# Nanobody substitutions at the FliT interface

Our target is the flagellar protein FliT from Enterobacterales.

Target sequence: MDNDVMALIDELLISNAKLRQQANAGEWDVFLDESVAYTMGMRTLCDIDLSQLAQHNKTSVSARLATLLENDALLTRAIQGRLSTISTELSAMRKTSSVAKSYTAV

Starting nanobody, numbered sequentially along the chain: QVQLQESGGGLVQPGGSLRLSCAASGFTFSSYNMYWVRQAPEKGLEWVSTIFAKDGSAYYKDSVKGRFTVSRDNAKNTLYLQMNSLKPEDAAQYYCARAGKSEDTGQAVFYRGQGTQVTVSS

Modelled complex:
């Protein structure tokens, strides 16, 4: 689980960077294709019970999540006024942020 | 070249079952998380399920939890989706998908197959 979770977050970070580049360049057709992969991964991440992570991995996962959520906010800004479906999926990931923050508060 | 080929779709009545298969080739299947997505007419692609590469942990869209089961056989490079208690709203073209880094370039990529049709009607 822990290696798979970290790998998923790392893949999402790479996907987020590509999406932001595409949005900034106005490459919306390729953006839509890549956004499916990002949405699949973010929805998966929302469904993971992070309380099951080994204690020694919690700092590493928390750091990755913090970066991902910060980058997700940047992506949301880059897509302002874009398709309601993409905005809805990205907004759902902000609810996962509260779980991640509670996981790291201790 | 990455290839994904879905099969096992068909026509079932509400409450029926189908088992979808996805044959994968052109990449190290056991190293990648795999996904099922679906597309109903006039709708976008919708995430259905994820299965992790290493531990085989499975995750599901809320509306299919308890009815669908994703599994993988890394020795056969095959992904499966067992669909039970099918509802009219499950009718869609179903695709298996891979995301993550390209083995050749390290760039983020999304691959899916041609899909298999699931139709639910009385």
């Amino acid at each position: 689980m822990d290696n798979d979770v970290m790998a998923l977050i790392d893949e999402l970070l790479i996907s987020n960077a590509k999406l932001r580049q595409q949005a900034n360049a106005g490459e919306w057709d390729v953006f839509l294709d890549e956004s499916v992969a990002y949405t699949m991964g973010m929805r998966t991440l929302c469904d993971i019970d992070l309380s099951q992570l080994a204690q020694h991995n919690k700092t590493s996962v928390s750091a990755r999540l913090a970066t991902l959520l910060e980058n997700d906010a940047l992506l949301t800004r880059a897509i302002q006024g874009r398709l309601s479906t993409i905005s809805t999926e990205l907004s759902a990931m902000r609810k996962t942020s509260s779980v991640a923050k509670s996981y790291t508060a201790v | 070249q990455v290839q994904l080929q879905e099969s096992g779709g068909g026509l079932v009545q509400p409450g029926g079952s189908l088992r979808l298969s996805c044959a994968a080739s052109g990449f190290t299947f056991s190293s990648y998380n795999m996904y099922w997505v679906r597309q109903a007419p006039e709708k976008g692609l919708e995430w259905v399920s994820t299965i992790f590469a290493k531990d085989g942990s499975a995750y599901y869209k809320d509306s299919v939890k308890g009815r669908f089961t994703v599994s993988r056989d890394n020795a056969k490079n095959t992904l499966y989706l067992q669909m039970n208690s099918l509802k009219p709203e499950d009718a869609a073209q179903y695709y298996c998908a891979r995301a993550g880094k390209s083995e050749d370039t390290g760039q983020a990529v999304f691959y899916r197959g041609q899909g298999t049709q699931v139709t639910v009607s009385s």

Every structure and binding effect here comes from computational prediction, not from the bench.

## The CDR loops and the target's helices

We begin with N33D+F52Y, in CDR1 and CDR2, which is predicted to be strongly deleterious. Binder Asn33 grazes target Asp4, Leu8 and Glu11, while binder Phe52 rests against target Asp4, Val5, Leu8 and Ile48. The variant cannot be placed reliably. An added charge and hydroxyl may suit this partly acidic, partly greasy patch poorly.

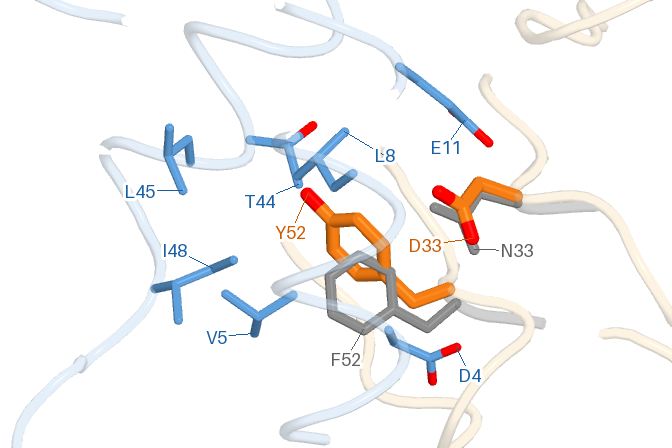
N33D+F52Y laid onto the earlier pose, with old side chains gray, new ones orange, and target residues including Asp4, Leu8 and Glu11 blue. Here and below, any dashes link polar atoms that lie close in one sampled model; the discussion ignores those that don't recur across predictions.

Round 2, A108P+V109L in CDR3, is expected to reduce affinity sharply. Binder Ala108 touches target Ile14 and hydrogen-bonds through its backbone to target Lys18; binder Val109 brushes target Glu34. No convincing complex emerges afterward, perhaps because proline restricts that backbone.

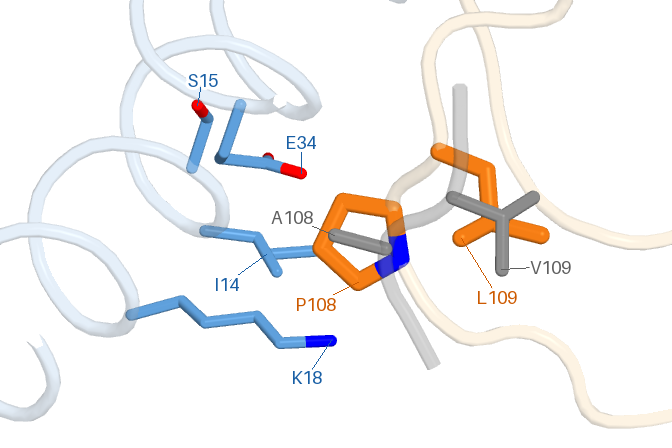
A108P+V109L beside target Ile14, Lys18 and Glu34.

With Y35F+V109P in round 3, the modelled interaction gets much weaker. Tyr35 in CDR1 starts out against target Met40, and the variant's position is uncertain. We cannot separate the lost hydroxyl from the new proline in CDR3.

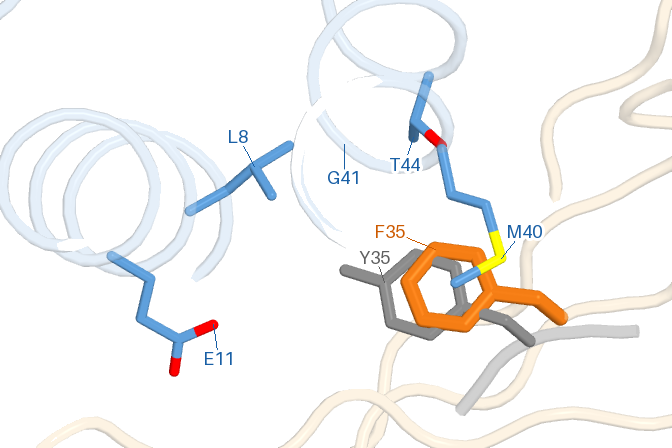
Y35F near target Glu11, Met40 and Thr44.

## CDR2, CDR3 and the target's N-terminal region

Round 4 brings D55S+Q107S, which is expected to enhance affinity. Asp55 in CDR2 contacts target Met1, but holds a negative charge close to target Asp4. Serine gives up the Met1 contacts, keeps the backbone hydrogen bond to Asp4 and adds a side-chain bond to it. In CDR3, Ser107 grazes target Lys18, where glutamine has no steady partner. Nearby, binder Phe52 trades target Val5 for Thr44, and binder Lys54 stops packing against Asp4.

Replacing repulsion with a hydrogen bond is a plausible explanation, though neither substitution is tested alone. We carry both forward in the best design so far.

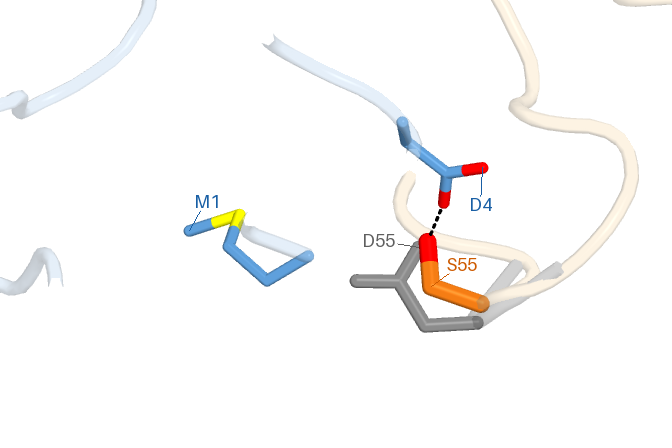
D55S with target Met1 and Asp4.

Next comes F52R+A99I, and the calculation strongly disfavors it. Binder Phe52 now lies against target Asp4, Leu8, Thr44 and Ile48, and Ala99 in CDR3 just reaches target Ala37 and Met40. With no dependable pose for the variant, we can only suspect a charge in a greasy site, crowding at position 99, or both.

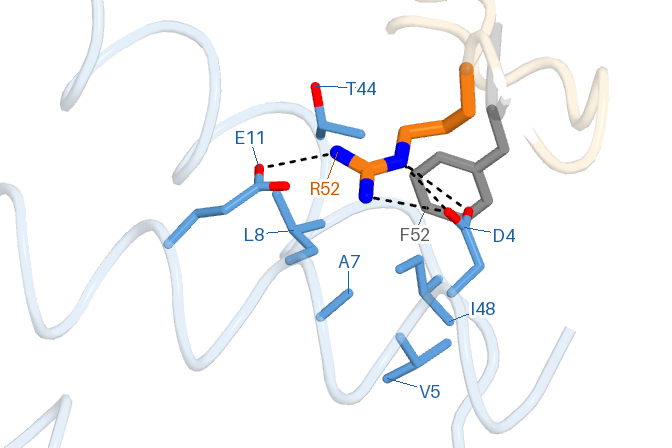
F52R among target Asp4, Leu8, Thr44 and Ile48.

In round 6, A99Y+G106I in CDR3 is predicted to be deleterious. Binder Tyr99 reaches further than alanine, meeting target Glu11 and Ala37 and hydrogen-bonding to target Ser15 and the Glu11 backbone. Binder Ile106 skims target Ile14, where glycine makes no lasting contact. But notice that binder Phe110 loses target Val36. The added bulk may disturb how the loop sits.

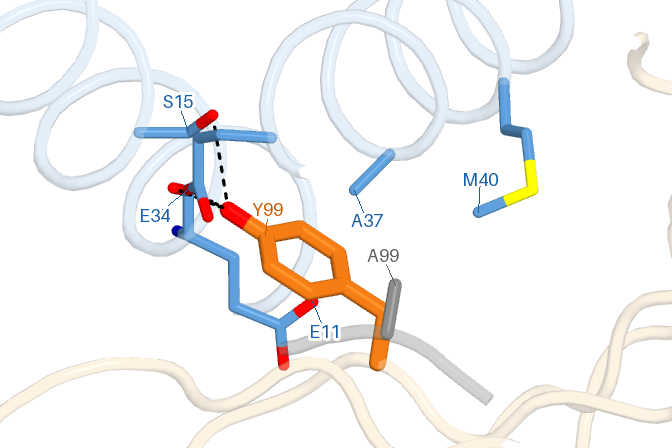
A99Y with target Glu11, Ser15 and Ala37.

## Around target Met1, Asp4 and Leu8

Round 7 tries S55T+S57G in CDR2, and the modelled interaction weakens greatly. Binder Ser55 hydrogen-bonds to target Asp4, and binder Ser57 lightly touches target Met1. The variant has no clear docking position. Threonine keeps a hydroxyl, so its extra methyl or glycine's flexibility could be responsible.

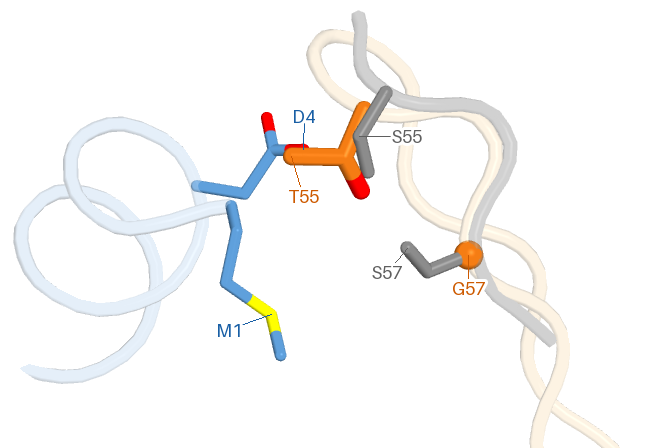
S55T+S57G laid onto the earlier pose, beside target Met1 and Asp4.

S55Y+S107T, in round 8, is expected to reduce affinity substantially. No reliable pose is found. Tyrosine may be too long to reproduce serine's bond to target Asp4, although the CDR3 change near target Lys18 could also matter.

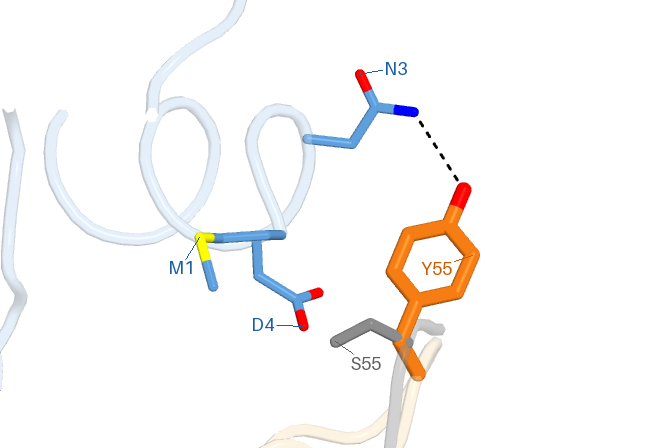
S55Y near target Met1, Asn3 and Asp4.

Round 9 pairs F52Y+S55T and is heavily disfavored by the calculation. These are small additions: a hydroxyl on the ring facing target Leu8 and Ile48, and a methyl beside target Asp4. Yet the binder can no longer be placed with confidence, which suggests little spare room.

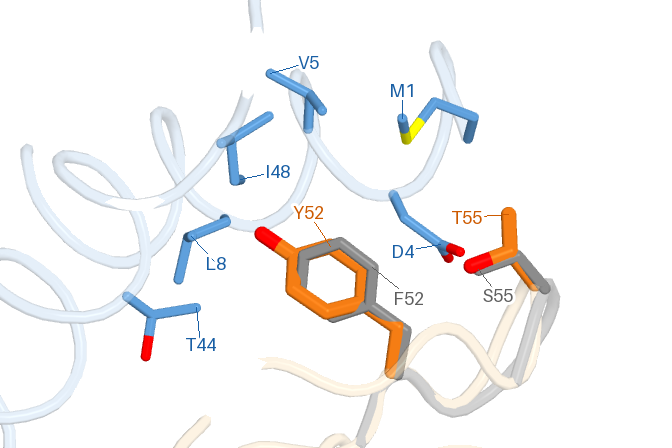
F52Y+S55T on the earlier pose, with target Asp4, Leu8 and Ile48.

For round 10 we have F52K+S57W, predicted to be highly deleterious. Lysine replaces the ring against target Leu8 and Ile48 with a flexible, charged chain, while tryptophan adds bulk near target Met1. Either might explain why no trustworthy complex appears.

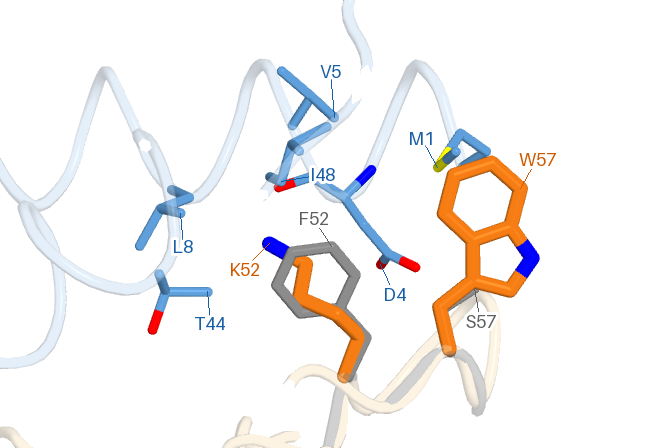
F52K+S57W on the earlier pose, with target Met1, Leu8 and Ile48.

With F52H+S55H in round 11, the modelled interaction gets far weaker. The new contacts are uncertain. Histidine is aromatic but more polar than phenylalanine, so it may cover target Leu8 poorly, and it is bulkier than the serine beside target Asp4.

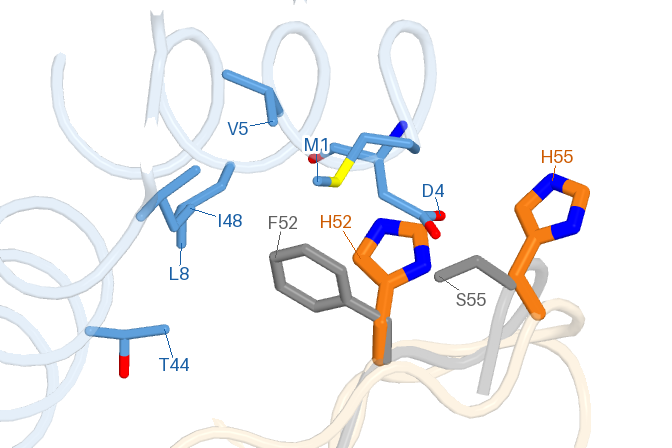
F52H+S55H on the earlier pose, near target Asp4, Leu8 and Ile48.

The calculation strongly disfavors round 12, F52N+S57W. Again there is no settled pose. Small, polar asparagine probably cannot replace the ring's contact with target Leu8 and Ile48, but the accompanying tryptophan clouds that reading.

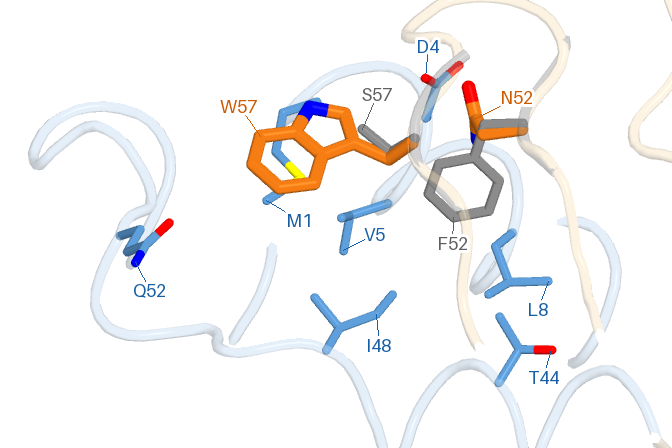
F52N+S57W on the earlier pose, near target Met1, Leu8 and Ile48.

Round 13, N33I+S57L, is predicted to be beneficial. In CDR1, Asn33 only grazes target Glu11, whereas Ile33 nestles against target Leu8. In CDR2, Leu57 turns serine's faint touch on target Met1 into packing. Binder Tyr35 also gains a hydrogen bond to Glu11, and binder Lys61 no longer sits near the like charge of target Arg43. In exchange, binder Val37 loses target Met40, and binder Phe52 loses target Thr44.

Matching aliphatic side chains to hydrophobic neighbors probably helps, though we cannot divide the credit. Both substitutions join the best design so far.

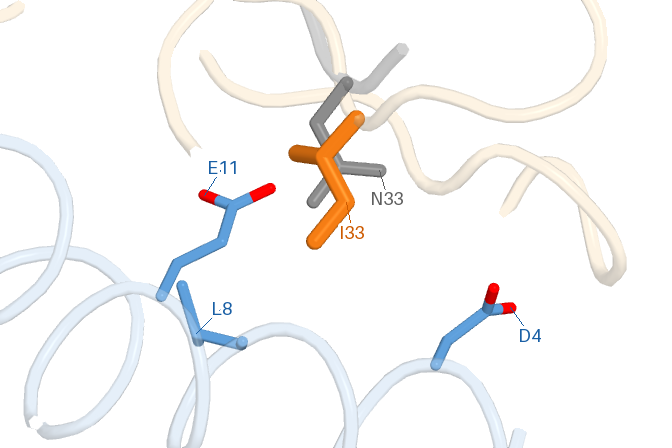
N33I with target Asp4, Leu8 and Glu11.

On that background, F52Y+K54F is expected to reduce affinity markedly. Binder Phe52 covers target Asp4, Leu8 and Ile48, and binder Lys54 makes a backbone hydrogen bond to Asp4. The variant yields no credible arrangement. Burying a hydroxyl could be costly, as could removing a positive charge near an aspartate.

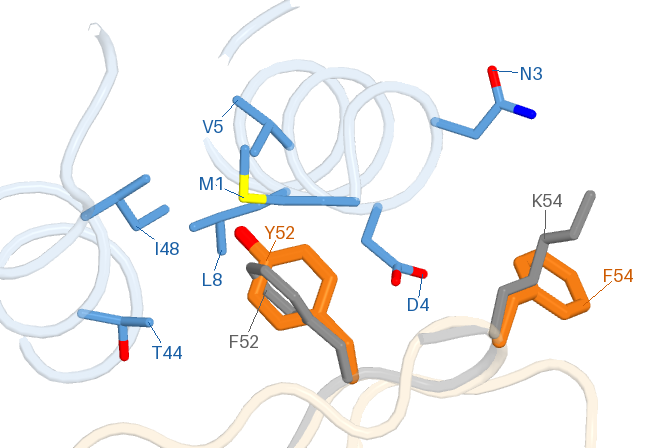
F52Y+K54F on the earlier pose, beside target Asp4, Leu8 and Ile48.

In round 15, F52N+K101Y makes the modelled interaction much weaker. It removes the same ring and replaces the CDR3 lysine lying against target Ile14. The resulting pose is too uncertain to read, but the outcome matches the other pairs that replace binder Phe52.

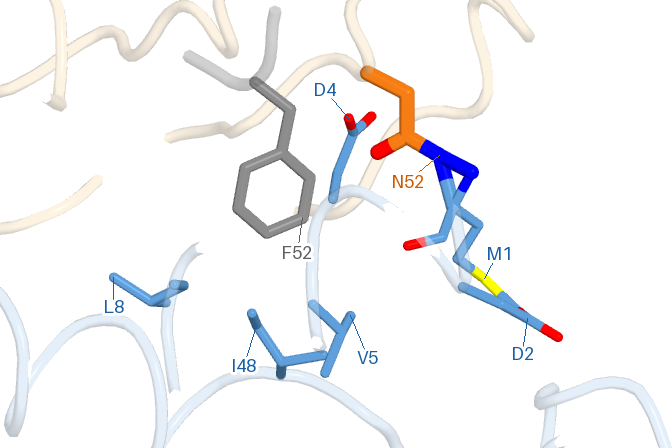
F52N among target Asp4, Val5, Leu8 and Ile48.

## Around target Glu11, Asp33 and Met40

Round 16, Y35K+A97R, is disfavored by the calculation. Binder Tyr35 links target Glu11 and Met40, and Ala97 in CDR3 brushes Met40. Both new side chains instead form salt bridges with target Asp33, with the lysine also bonding to its backbone, and the nanobody sits differently. Those charge pairs apparently do not make up for the arrangement they replace.

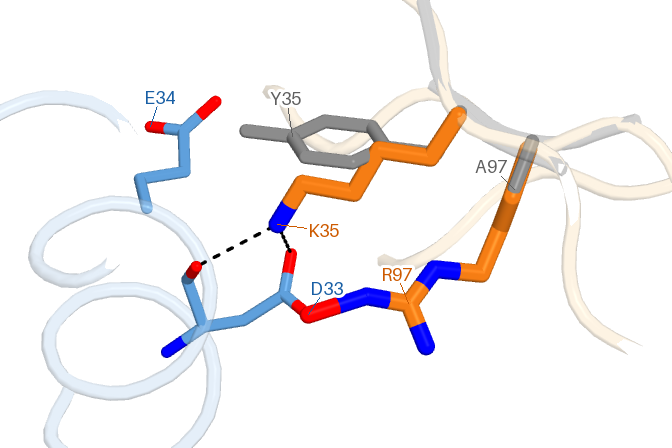
Y35K+A97R near target Asp33 and Glu34, with the old binder laid onto the new pose.

K101R+V109P, in round 17, is predicted to be roughly neutral. Binder position 101 exchanges packing against target Ile14 for a salt bridge with target Glu11. Binder Pro109 lies against target Asp33 and Glu34, where valine only skims Glu34. Meanwhile, binder Tyr35 loses its Glu11 bond, and binder Ala108 loses its packing against target Ile14 and Lys18. Gains and losses seem to cancel, and we keep the best design so far.

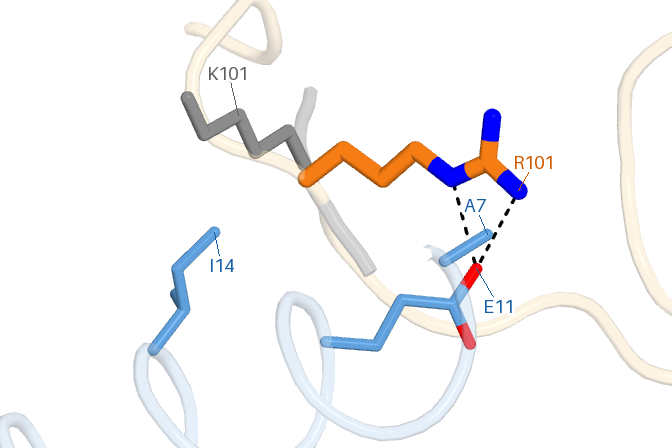
K101R with target Ala7, Glu11 and Ile14.

Round 18 tests L57Y+A99R, which is expected to reduce affinity greatly. Binder Tyr57 retains leucine's contact with target Met1. Binder Arg99 goes well beyond alanine's light touch, forming a salt bridge with target Glu11 and a hydrogen bond to the backbone of target Ala37. However, binder Lys101 and Ala108 both lose target Ile14. CDR3 may be displaced, though the contacts do not fully explain so large a drop.

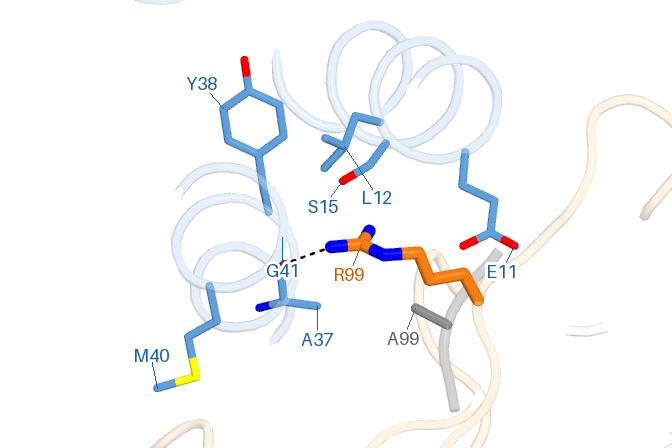
A99R with target Glu11, Ala37 and Met40.

## The whole interface

The best design overall comes from round 13 and carries N33I+D55S+S57L+Q107S. The calculation favors it strongly over the start, with moderate confidence in its interface.

Final sequence: QVQLQESGGGLVQPGGSLRLSCAASGFTFSSYIMYWVRQAPEKGLEWVSTIFAKSGLAYYKDSVKGRFTVSRDNAKNTLYLQMNSLKPEDAAQYYCARAGKSEDTGSAVFYRGQGTQVTVSS

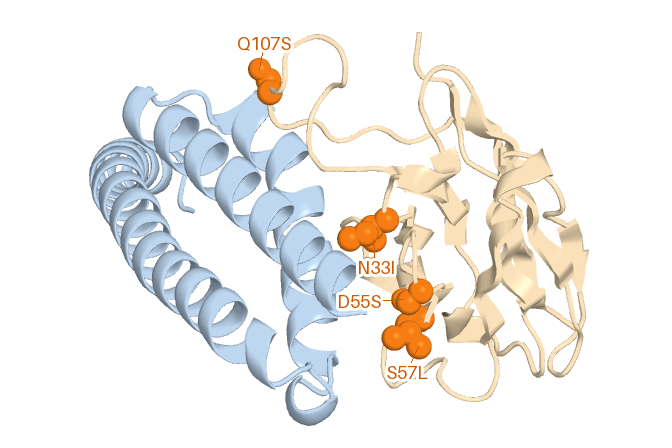
The final complex, with the target pale blue, the binder pale orange and the side chains of N33I+D55S+S57L+Q107S as orange spheres.

So what does FliT want from a binder? Near its N terminus, the predictions favor hydrophobic coverage: binder Phe52 against target Leu8 and Ile48, with aliphatic Ile33 and Leu57 meeting target Leu8 and Met1. Beside target Asp4, they favor a small, neutral hydrogen-bond donor, the binder's Ser55.

Further along, binder Tyr35, Leu45, Trp47, Tyr59 and Phe110 cover the target from Val36 to Ile48, and binder Thr50 hydrogen-bonds to target Thr44. Of these, only Tyr35 is varied, so the case for the rest comes from modelled contacts alone. In CDR3, the predictions favor a small residue at 99, with Lys101 and Ala108 resting against target Ile14.

They disfavor pairs that replace binder Phe52 or Tyr35, enlarge Ser55 or Ala99, or put an aromatic ring at 57, although no substitution is judged alone. They also give us no reason to chase a new salt bridge at the expense of existing packing.